The target was the toxin RelE from Desulfobacterales, and the binder was an 80-residue minibinder.

Target sequence: MKNRWHIVYCDEQMDPCPVTEFIDGCDQKHQVKIIRFLSLLEEMGPTLPRPYADLLRDGIHELRIKLSGDQVRMLYFFCFRKFIVFYVAFVKNTRKVPEKFIDRVKRYRSHFLYNVTPEALEDLVNGVL

Starting binder sequence: EENPNAFSAYRGARRAVRRRRSGDDEEALAALRRALRSFREVQRRIRSGELDLSEEEREVVERILAELEEWERRLRRRRR

Here is the predicted structure of the unmutated complex.
Amino acid sequence: MKNRWHIVYCDEQMDPCPVTEFIDGCDQKHQVKIIRFLSLLEEMGPTLPRPYADLLRDGIHELRIKLSGDQVRMLYFFCFRKFIVFYVAFVKNTRKVPEKFIDRVKRYRSHFLYNVTPEALEDLVNGVL
Amino acid sequence: EENPNAFSAYRGARRAVRRRRSGDDEEALAALRRALRSFREVQRRIRSGELDLSEEEREVVERILAELEEWERRLRRRRR
């Protein structure tokens, strides 16, 4: 494959990690569906089109997943040209993604980029067989 | 004692395979085997009718199992 994107969750930097807590709380059926969508994102990266993904603002993106009747949003950002970093997931119950979630991801991104080097991230993926 | 759920086990396996800086293939194999157990149980539940998944979701389970089995096979061959 040409340019492979690698998903990193916030549990590499913190515990608890909101996005992994959300997914861990889902039943098996929903977890399989979430993994399917995560795999699509890894494969396509920034070219993953609507209705699967969209840019919200300031480099913060949403992955859109319907879990039964719930419209789930998982928020992420790209960095270092090969990583996709997830922070939070929630059930959307308004027309717009609440600004508080975008702001939380922006704050996490600042912390992540200040504390994590490209070299440390490369170590996370160098073991791939 | 048990893996908490399929996602957690899969995430742990992928992290362990990606993270080989210590060179501890045994830890990675253990994580892979936990994920294999979790997804083989999902597969069993699909086959028994306990878990009703779409065809696309069933395909995801099979792809995950194939991926985990391939990673386990490769790590076993690399252990020396």
């Amino acid at each position: 494959m040409k340019n492979r994107w690698h998903i990193v969750y916030c549990d590499e930097q913190m515990d608890p990690c909101p996005v992994t807590e959300f997914i861990d709380g889902c039943d098996q059926k929903h977890q399989v569906k979430i993994i399917r969508f995560l795999s699509l994102l890894e494969e396509m990266g920034p070219t993953l089109p609507r209705p699967y993904a969209d840019l919200l603002r300031d480099g913060i993106h949403e992955l859109r997943i319907k879990l039964s009747g719930d419209q789930v949003r998982m928020l992420y950002f790209f960095c270092f040209r090969k990583f996709i970093v997830f922070y939070v997931a929630f059930v959307k119950n308004t027309r717009k993604v609440p600004e508080k979630f975008i702001d939380r991801v922006k704050r996490y991104r600042s912390h992540f980029l200040y504390n994590v080097t490209p070299e440390a991230l490369e170590d996370l993926v160098n073991g791939v067989l | 004692e048990e893996n908490p759920n399929a996602f957690s086990a899969y995430r742990g396996a992928r992290r362990a395979v990606r993270r080989r800086r210590s060179g501890d293939d045994e830890e990675a194999l253990a994580a892979l085997r936990r994920a294999l157990r979790s997804f083989r149980e999902v597969q069993r539940r699909i086959r028994s009718g306990e878990l009703d998944l779409s065809e696309e979701e069933r395909e995801v389970v099979e792809r995950i199992l194939a991926e985990l089995e391939e990673w386990e096979r490769r790590l076993r061959r690399r252990r020396r």

All structures described here, and every gain, loss or tie, were computed rather than measured.

The first candidate, V61A, scored below the starting design. Val61, in the binder's third helix, had rested against the target's Val32, whereas alanine made no lasting contact. The shorter side chain probably left that hydrophobic patch uncovered. The binder's Leu75 and Arg78 also lost touch with the target's Leu129. The starting design remained the baseline.

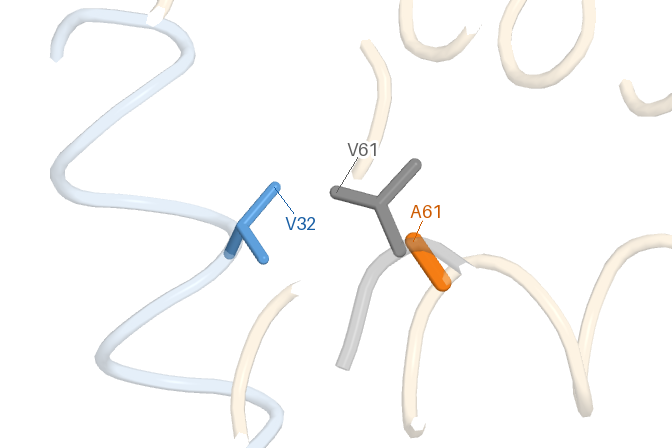
V61A near the target's Val32, with the old side chain in gray, the new one in orange and target residues in blue. Throughout, dashed lines are the polar contacts of just the one model drawn; the text counts only contacts that most of the models share.

R18A came out ahead in the prediction. Arg18, in the binder's first helix, had leaned on the target's Val125 and shared a backbone hydrogen bond with Gly127; alanine only grazed that stretch. Elsewhere, the binder's Arg14 reached the target's Leu129, and its Glu57 formed a salt bridge with the target's Arg36, while some other contacts dropped away. These mixed shifts did not clearly explain the gain. R18A became the baseline.

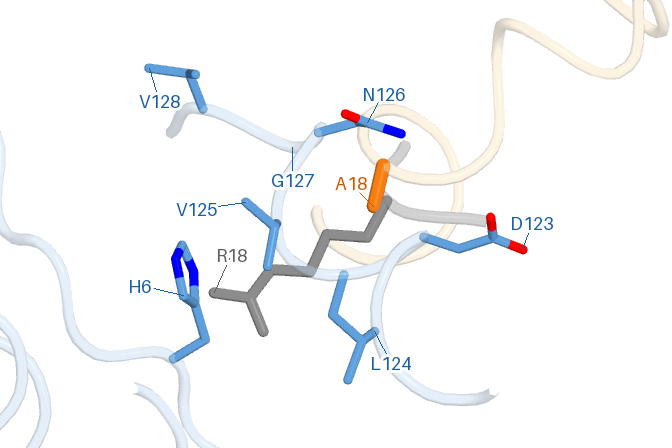
R18A beside the target's His6 and the stretch from Asp123 to Val128.

S38A was predicted to be harmless. Ser38, in the binder's second helix, had no regular partner on the target, and alanine only brushed the target's Gln28. The hydroxyl apparently contributed little, and the baseline was kept.

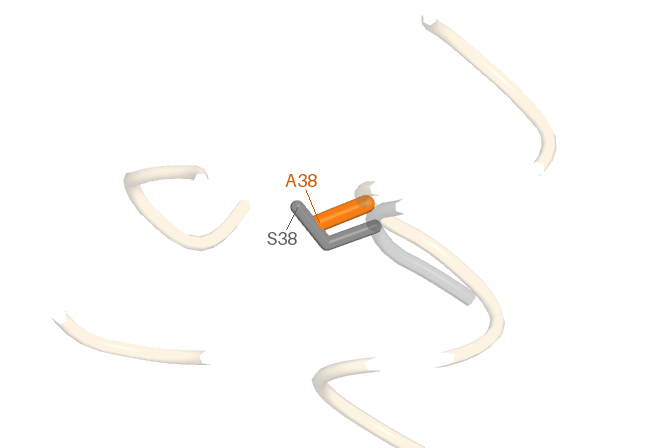
S38A, with no target residue near enough to be drawn.

A18R/R20L/W71F scored level with the baseline and was not adopted. The restored Arg18 lay against the target's Val125 again. Leu20 and Phe71, whose side chains cannot donate hydrogen bonds, lost those that the binder's Arg20 and Trp71 had made to the target backbone at Asn126 and Val128. The pose shifted, bringing the binder's Phe7 and Tyr10 onto the target's Leu38 and letting Tyr10 hydrogen-bond to its Glu42, which may have offset the losses.

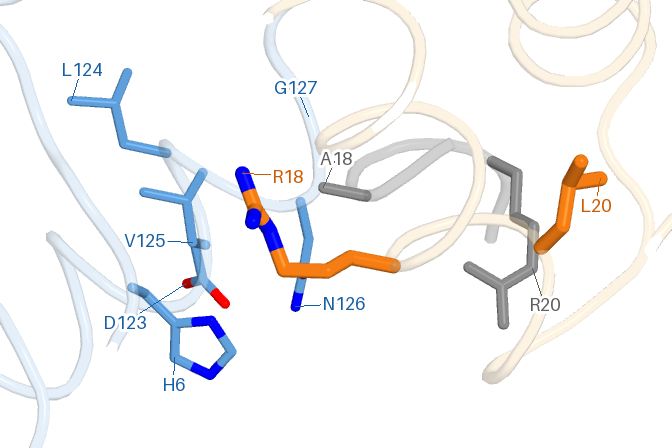
A18R and R20L near the target's His6 and the stretch from Asp123 to Gly127.

E41Q left predicted binding about where it was. Glu41, in the binder's second helix, had hardly met the target's Gln28, while the neutral amide of glutamine formed a hydrogen bond with it. Such a bond may gain little over contact with water. The mutation was not kept.

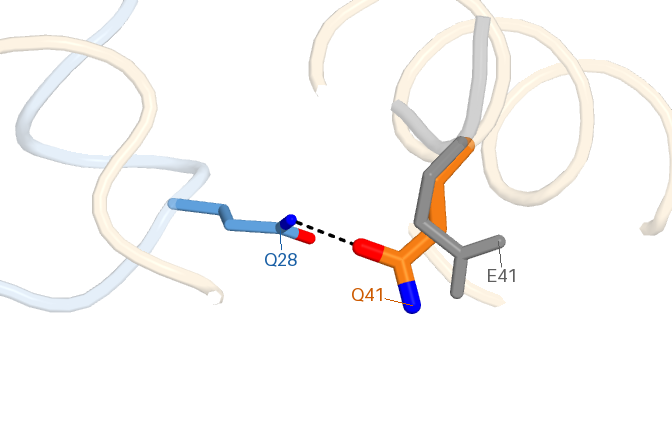
E41Q next to the target's Gln28.

A6V/L32I/E57D was computed to be favorable. In the binder's first helix, Val6 kept alanine's backbone hydrogen bond to the target's Gln31 and added nonpolar contact with that residue. Binder position 32 stayed clear of the target. Asp57, in the third helix, held the same contacts as glutamate with a shorter side chain, lying against the target's Val32 and Lys33 and pairing with Arg36. The binder's Ala18 and Arg20 also gained hydrogen bonds to the target backbone at Gly127 and Val128. A snugger fit at Gln31 or a less mobile salt bridge could have helped, but no mutation was tested alone. All three joined R18A in the new baseline.

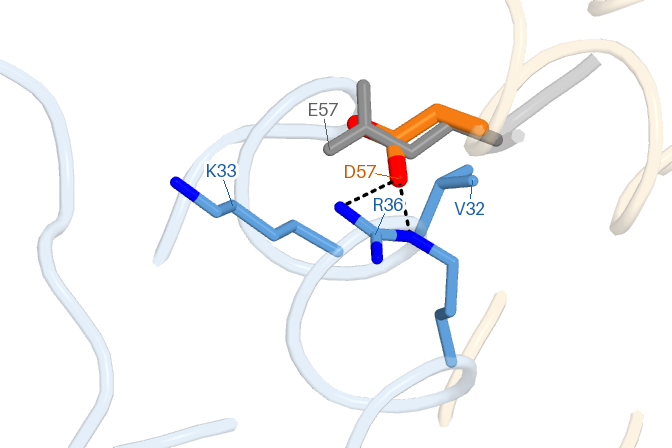
E57D among the target's Val32, Lys33 and Arg36.

With N3P/R74A/L75V, the prediction hardly moved. Pro3, in the binder's opening loop, skimmed the target's Gln28, where asparagine had made no stable contact. In the third helix, Ala74 still touched the target's Leu129 as arginine had, but Val75 gave up leucine's contact with it. The surroundings of Leu129 seemed to tolerate some trimming. The baseline stood.

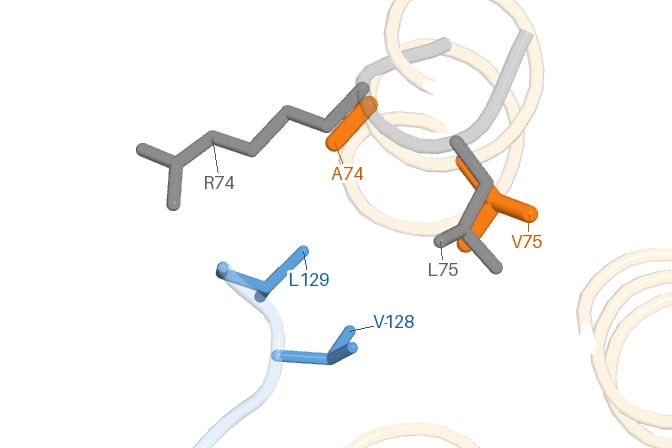
R74A and L75V by the target's Val128 and Leu129.

F7L/R14D/E56G fell far behind in the prediction, and no reliable binding arrangement emerged. In the baseline, the binder's Phe7 had nestled against the target's Tyr9, Ile23 and Gln31, Arg14 had paired with the target's Glu42, and Glu56 had rested on the target's Arg36. Aspartate at 14 would face a like charge, and glycine could loosen the third helix. Both were plausible causes, though neither could be separated from the loss of the aromatic ring. The candidate was dropped.

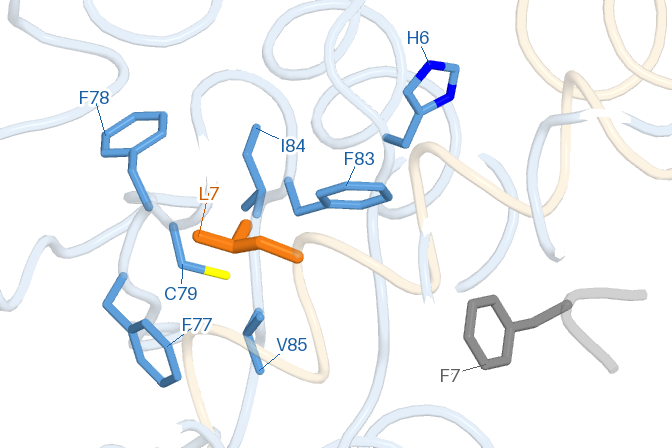
F7L, with the variant laid onto the earlier design's pose and the target's His6, Phe77 to Cys79 and Phe83 to Val85 drawn.

F7I/A18Y/E56Y tied with the baseline, which was retained. The binder's Ile7 lost the target's Tyr9 but kept Ile23 and Gln31 and reached Ile34 and Ile35, suggesting that a branched aliphatic group could also fill this hydrophobic site. Tyr18 exchanged the backbone bond to the target's Gly127 for contact with its His6. Tyr56 lay against the target's Arg36, as glutamate had.

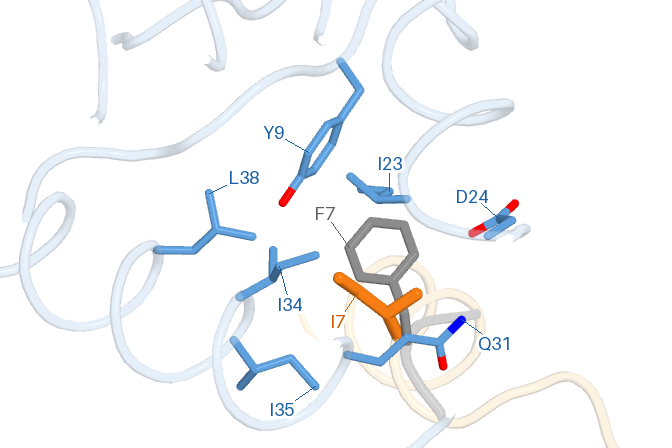
F7I among the target's Tyr9, Ile23, Asp24, Gln31, Ile34, Ile35 and Leu38.

E56Q was computed to be neutral and was set aside. Glutamine rested on the target's Arg36 just as the binder's Glu56 had. That glutamate had not formed a salt bridge, which probably explains why its charge was dispensable.

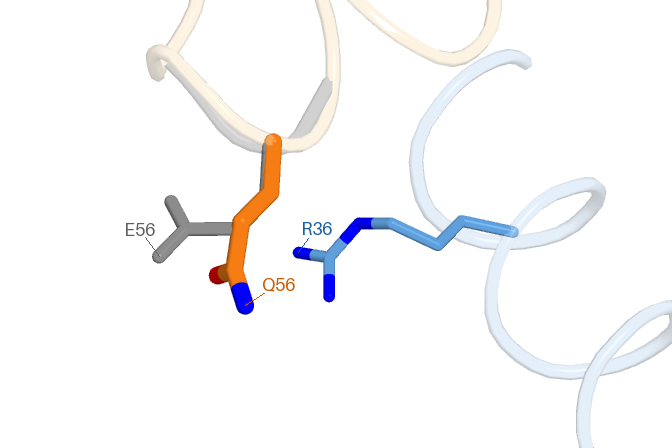
E56Q alongside the target's Arg36.

Predicted binding was weaker for R14M/V60P/L75I. The binder's Met14 could not replace arginine's salt bridge to the target's Glu42. Pro60 still met the target's Arg36, as valine had, but proline lacks a backbone NH and may have strained the third helix. Ile75 lost leucine's contact with the target's Leu129, although a similar loss had been tolerated with Val75. That made the missing charge and the proline the likelier causes. The baseline was unchanged.

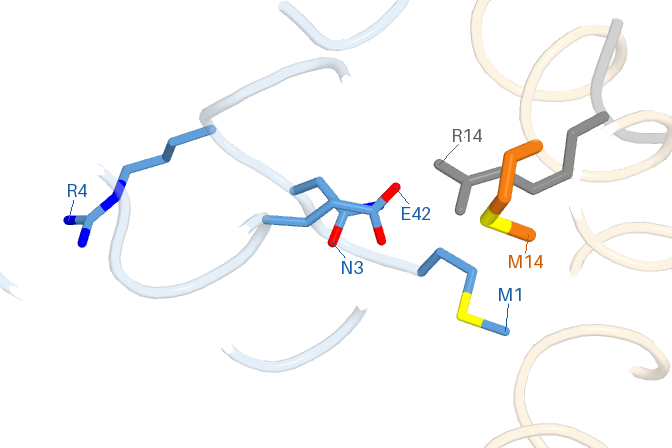
R14M near the target's Met1, Asn3, Arg4 and Glu42.

S8A made no real difference to the prediction and was not carried forward. At this position in the binder's first helix, serine and alanine alike only grazed the target's Asp24. Farther along, the binder's Ala18 and Arg20 lost their hydrogen bonds to the target backbone, and Arg20 settled against the target's Leu129, with no evident cost.

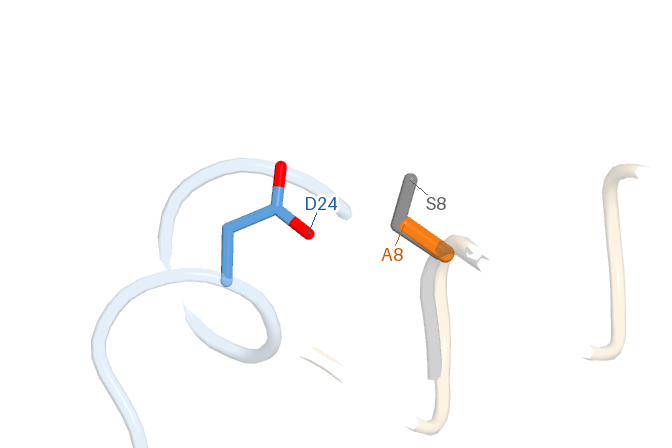
S8A close to the target's Asp24.

R11M/F39V/E56D scored on a par with the baseline. The binder's Met11 preserved arginine's contact with the target's Tyr9 but not its salt bridge to Asp11. The binder's Arg15 picked up that aspartate, perhaps compensating. Val39 lost phenylalanine's faint contact with the target's Ile35, and Asp56 stayed on the target's Arg36. None of these mutations was kept.

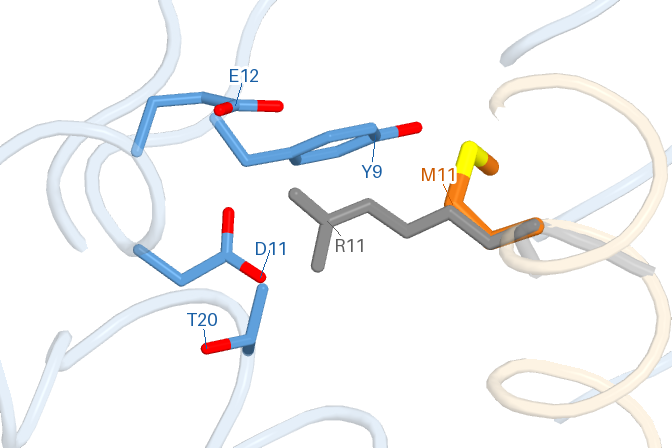
R11M near the target's Tyr9, Asp11, Glu12 and Thr20.

N5L/V17W/R19F was predicted to be severely harmful, and the complex could not be modelled with confidence. The binder's Asn5 had hydrogen-bonded to the target's Asp24 and Gln31, which a leucine side chain cannot do. Val17 had touched the target's Leu129, where tryptophan may have been too bulky. Arg19 had paired with the target's Glu12 and leaned on Leu124. The damage could not be assigned to any one mutation, and the baseline stayed.

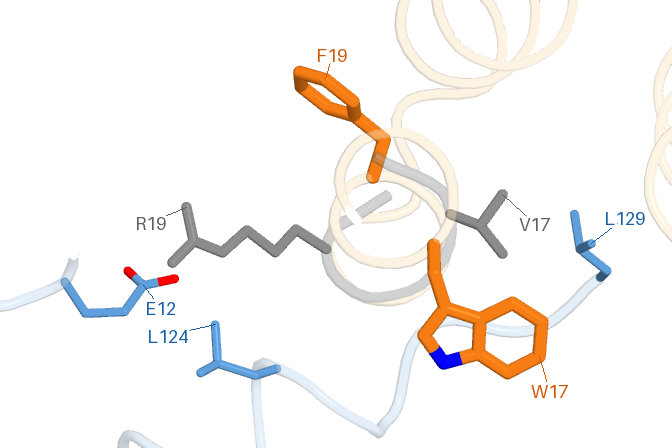
V17W and R19F near the target's Glu12, Leu124 and Leu129, with the variant laid onto the earlier design's pose.

L51S/D57Q/R78L scored far below the baseline and was discarded. The binder's Gln57 kept the target's Val32 and hydrogen-bonded to the backbone of Lys29, but lost Lys33 and the salt bridge to Arg36. Leu78 gave up arginine's hydrogen bond to the backbone of the target's Val128 and scarcely reached Leu129. Ser51, in a binder loop, lost leucine's light touch on the target's Gln28 and Lys29, and the binder's Arg45 no longer bonded to Gln28. Weakening both ends of the third helix together may explain the size of the drop.

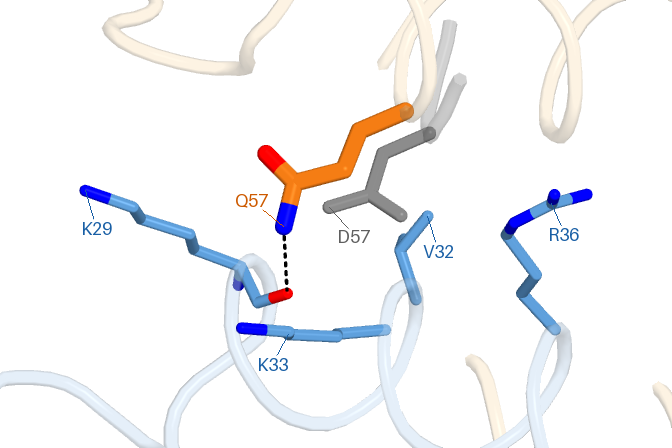
D57Q beside the target's Lys29, Val32, Lys33 and Arg36.

A18N came out even in the prediction, so alanine stayed. The binder's Asn18 kept the backbone hydrogen bond to the target's Gly127 and added one to Asn126. These bonds used main-chain atoms, consistent with the variety of side chains this position had accepted.

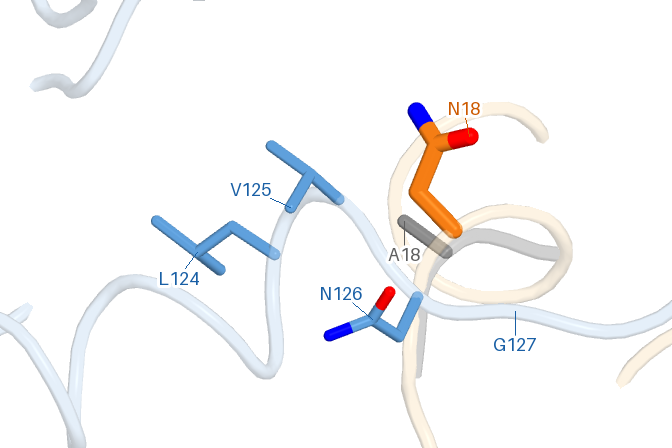
A18N along the target's Leu124, Val125, Asn126 and Gly127.

For R19Q, predicted binding was essentially unchanged. Glutamine lost the salt bridge from the binder's Arg19 to the target's Glu12 but still lay against Leu124. The charge seemed expendable, possibly because the binder's Arg15 also paired with Glu12. The baseline was retained.

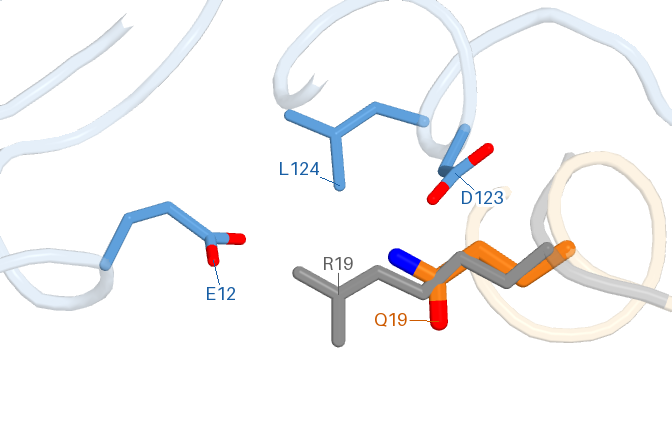
R19Q near the target's Glu12, Asp123 and Leu124.

E56F/D57G/R78Q was computed to be unfavorable and was not adopted. The binder's Phe56 kept the contact with the target's Arg36. Gly57, having no side chain, lost aspartate's salt bridge to Arg36 and most of its contact with the target's Val32 and Lys33. Gln78 lost the bond to the target's Val128 and nearly all contact with Leu129. Since position 56 had tolerated tyrosine, the other two mutations were the stronger suspects.

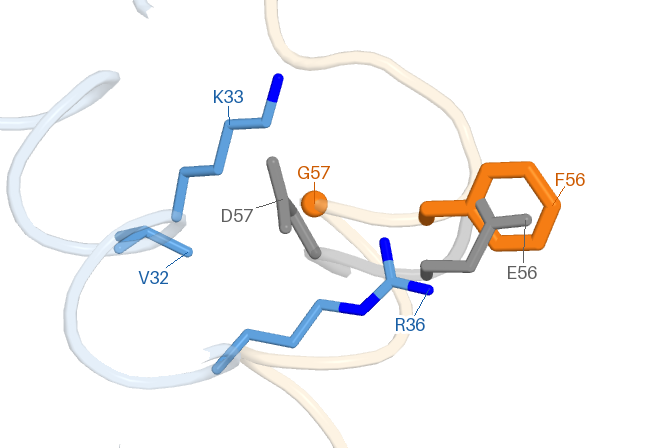
D57G and E56F facing the target's Val32, Lys33 and Arg36.

V6S/S38A/D57E came out behind in the prediction. The binder's Ser6 retained the backbone hydrogen bond to the target's Gln31 but lost valine's nonpolar contact. Glu57 still touched the target's Val32 and Lys33, yet did not pair with Arg36, although glutamate had done so in an earlier baseline. Ala38 again only brushed the target's Gln28. Because S38A alone had been harmless, the loss probably arose at position 6, position 57 or both.

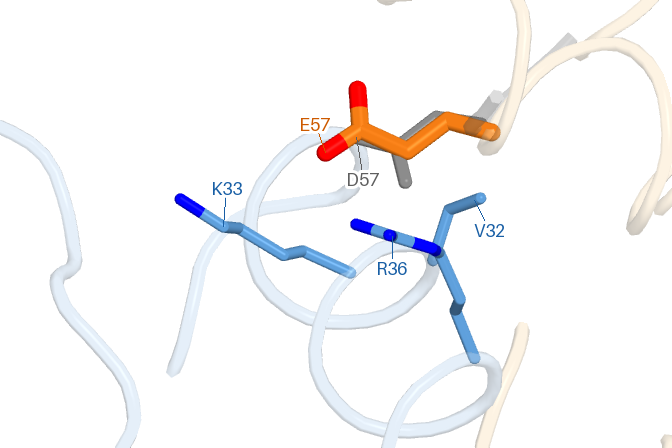
D57E by the target's Val32, Lys33 and Arg36.

The best design overall was therefore the baseline carrying A6V/R18A/L32I/E57D. It scored above the starting design, and its interface was predicted with confidence.

Final binder sequence: EENPNVFSAYRGARRAVARRRSGDDEEALAAIRRALRSFREVQRRIRSGELDLSEEDREVVERILAELEEWERRLRRRRR

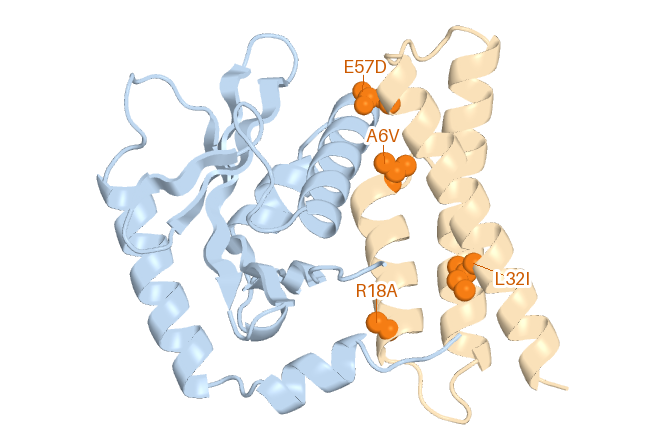
The whole final complex, with the target in pale blue, the binder in pale orange and the side chains that differ from the start as orange spheres.

Taken together, the predictions favored a binder that covered the target's hydrophobic patches and matched the charges beside them. In and just before the first helix, that meant Asn5 bonding to the target's Asp24 and Gln31, valine at 6 against Gln31, phenylalanine or isoleucine at 7 against Ile23, and Arg14 opposite Glu42. In the third helix, it meant valine at 61 on the target's Val32, aspartate at 57 for Arg36, and Arg78 at Val128 and Leu129. Among these, only position 61 was tested alone, so the other preferences were inferred from combined mutations. Alanine at 18 scored above the original arginine, and asparagine did about as well as alanine. Binder positions 8, 38, 41 and 56 were permissive, and the charges at 11 and 19 appeared optional.

The predictions argued against shrinking the binder's Val61 and, less directly, against removing the charge at 14, 57 or 78, placing proline or glycine within the third helix, or putting large hydrophobic residues at 5, 17 and 19 together. An extra hydrogen bond at the rim was not in itself enough to strengthen predicted binding.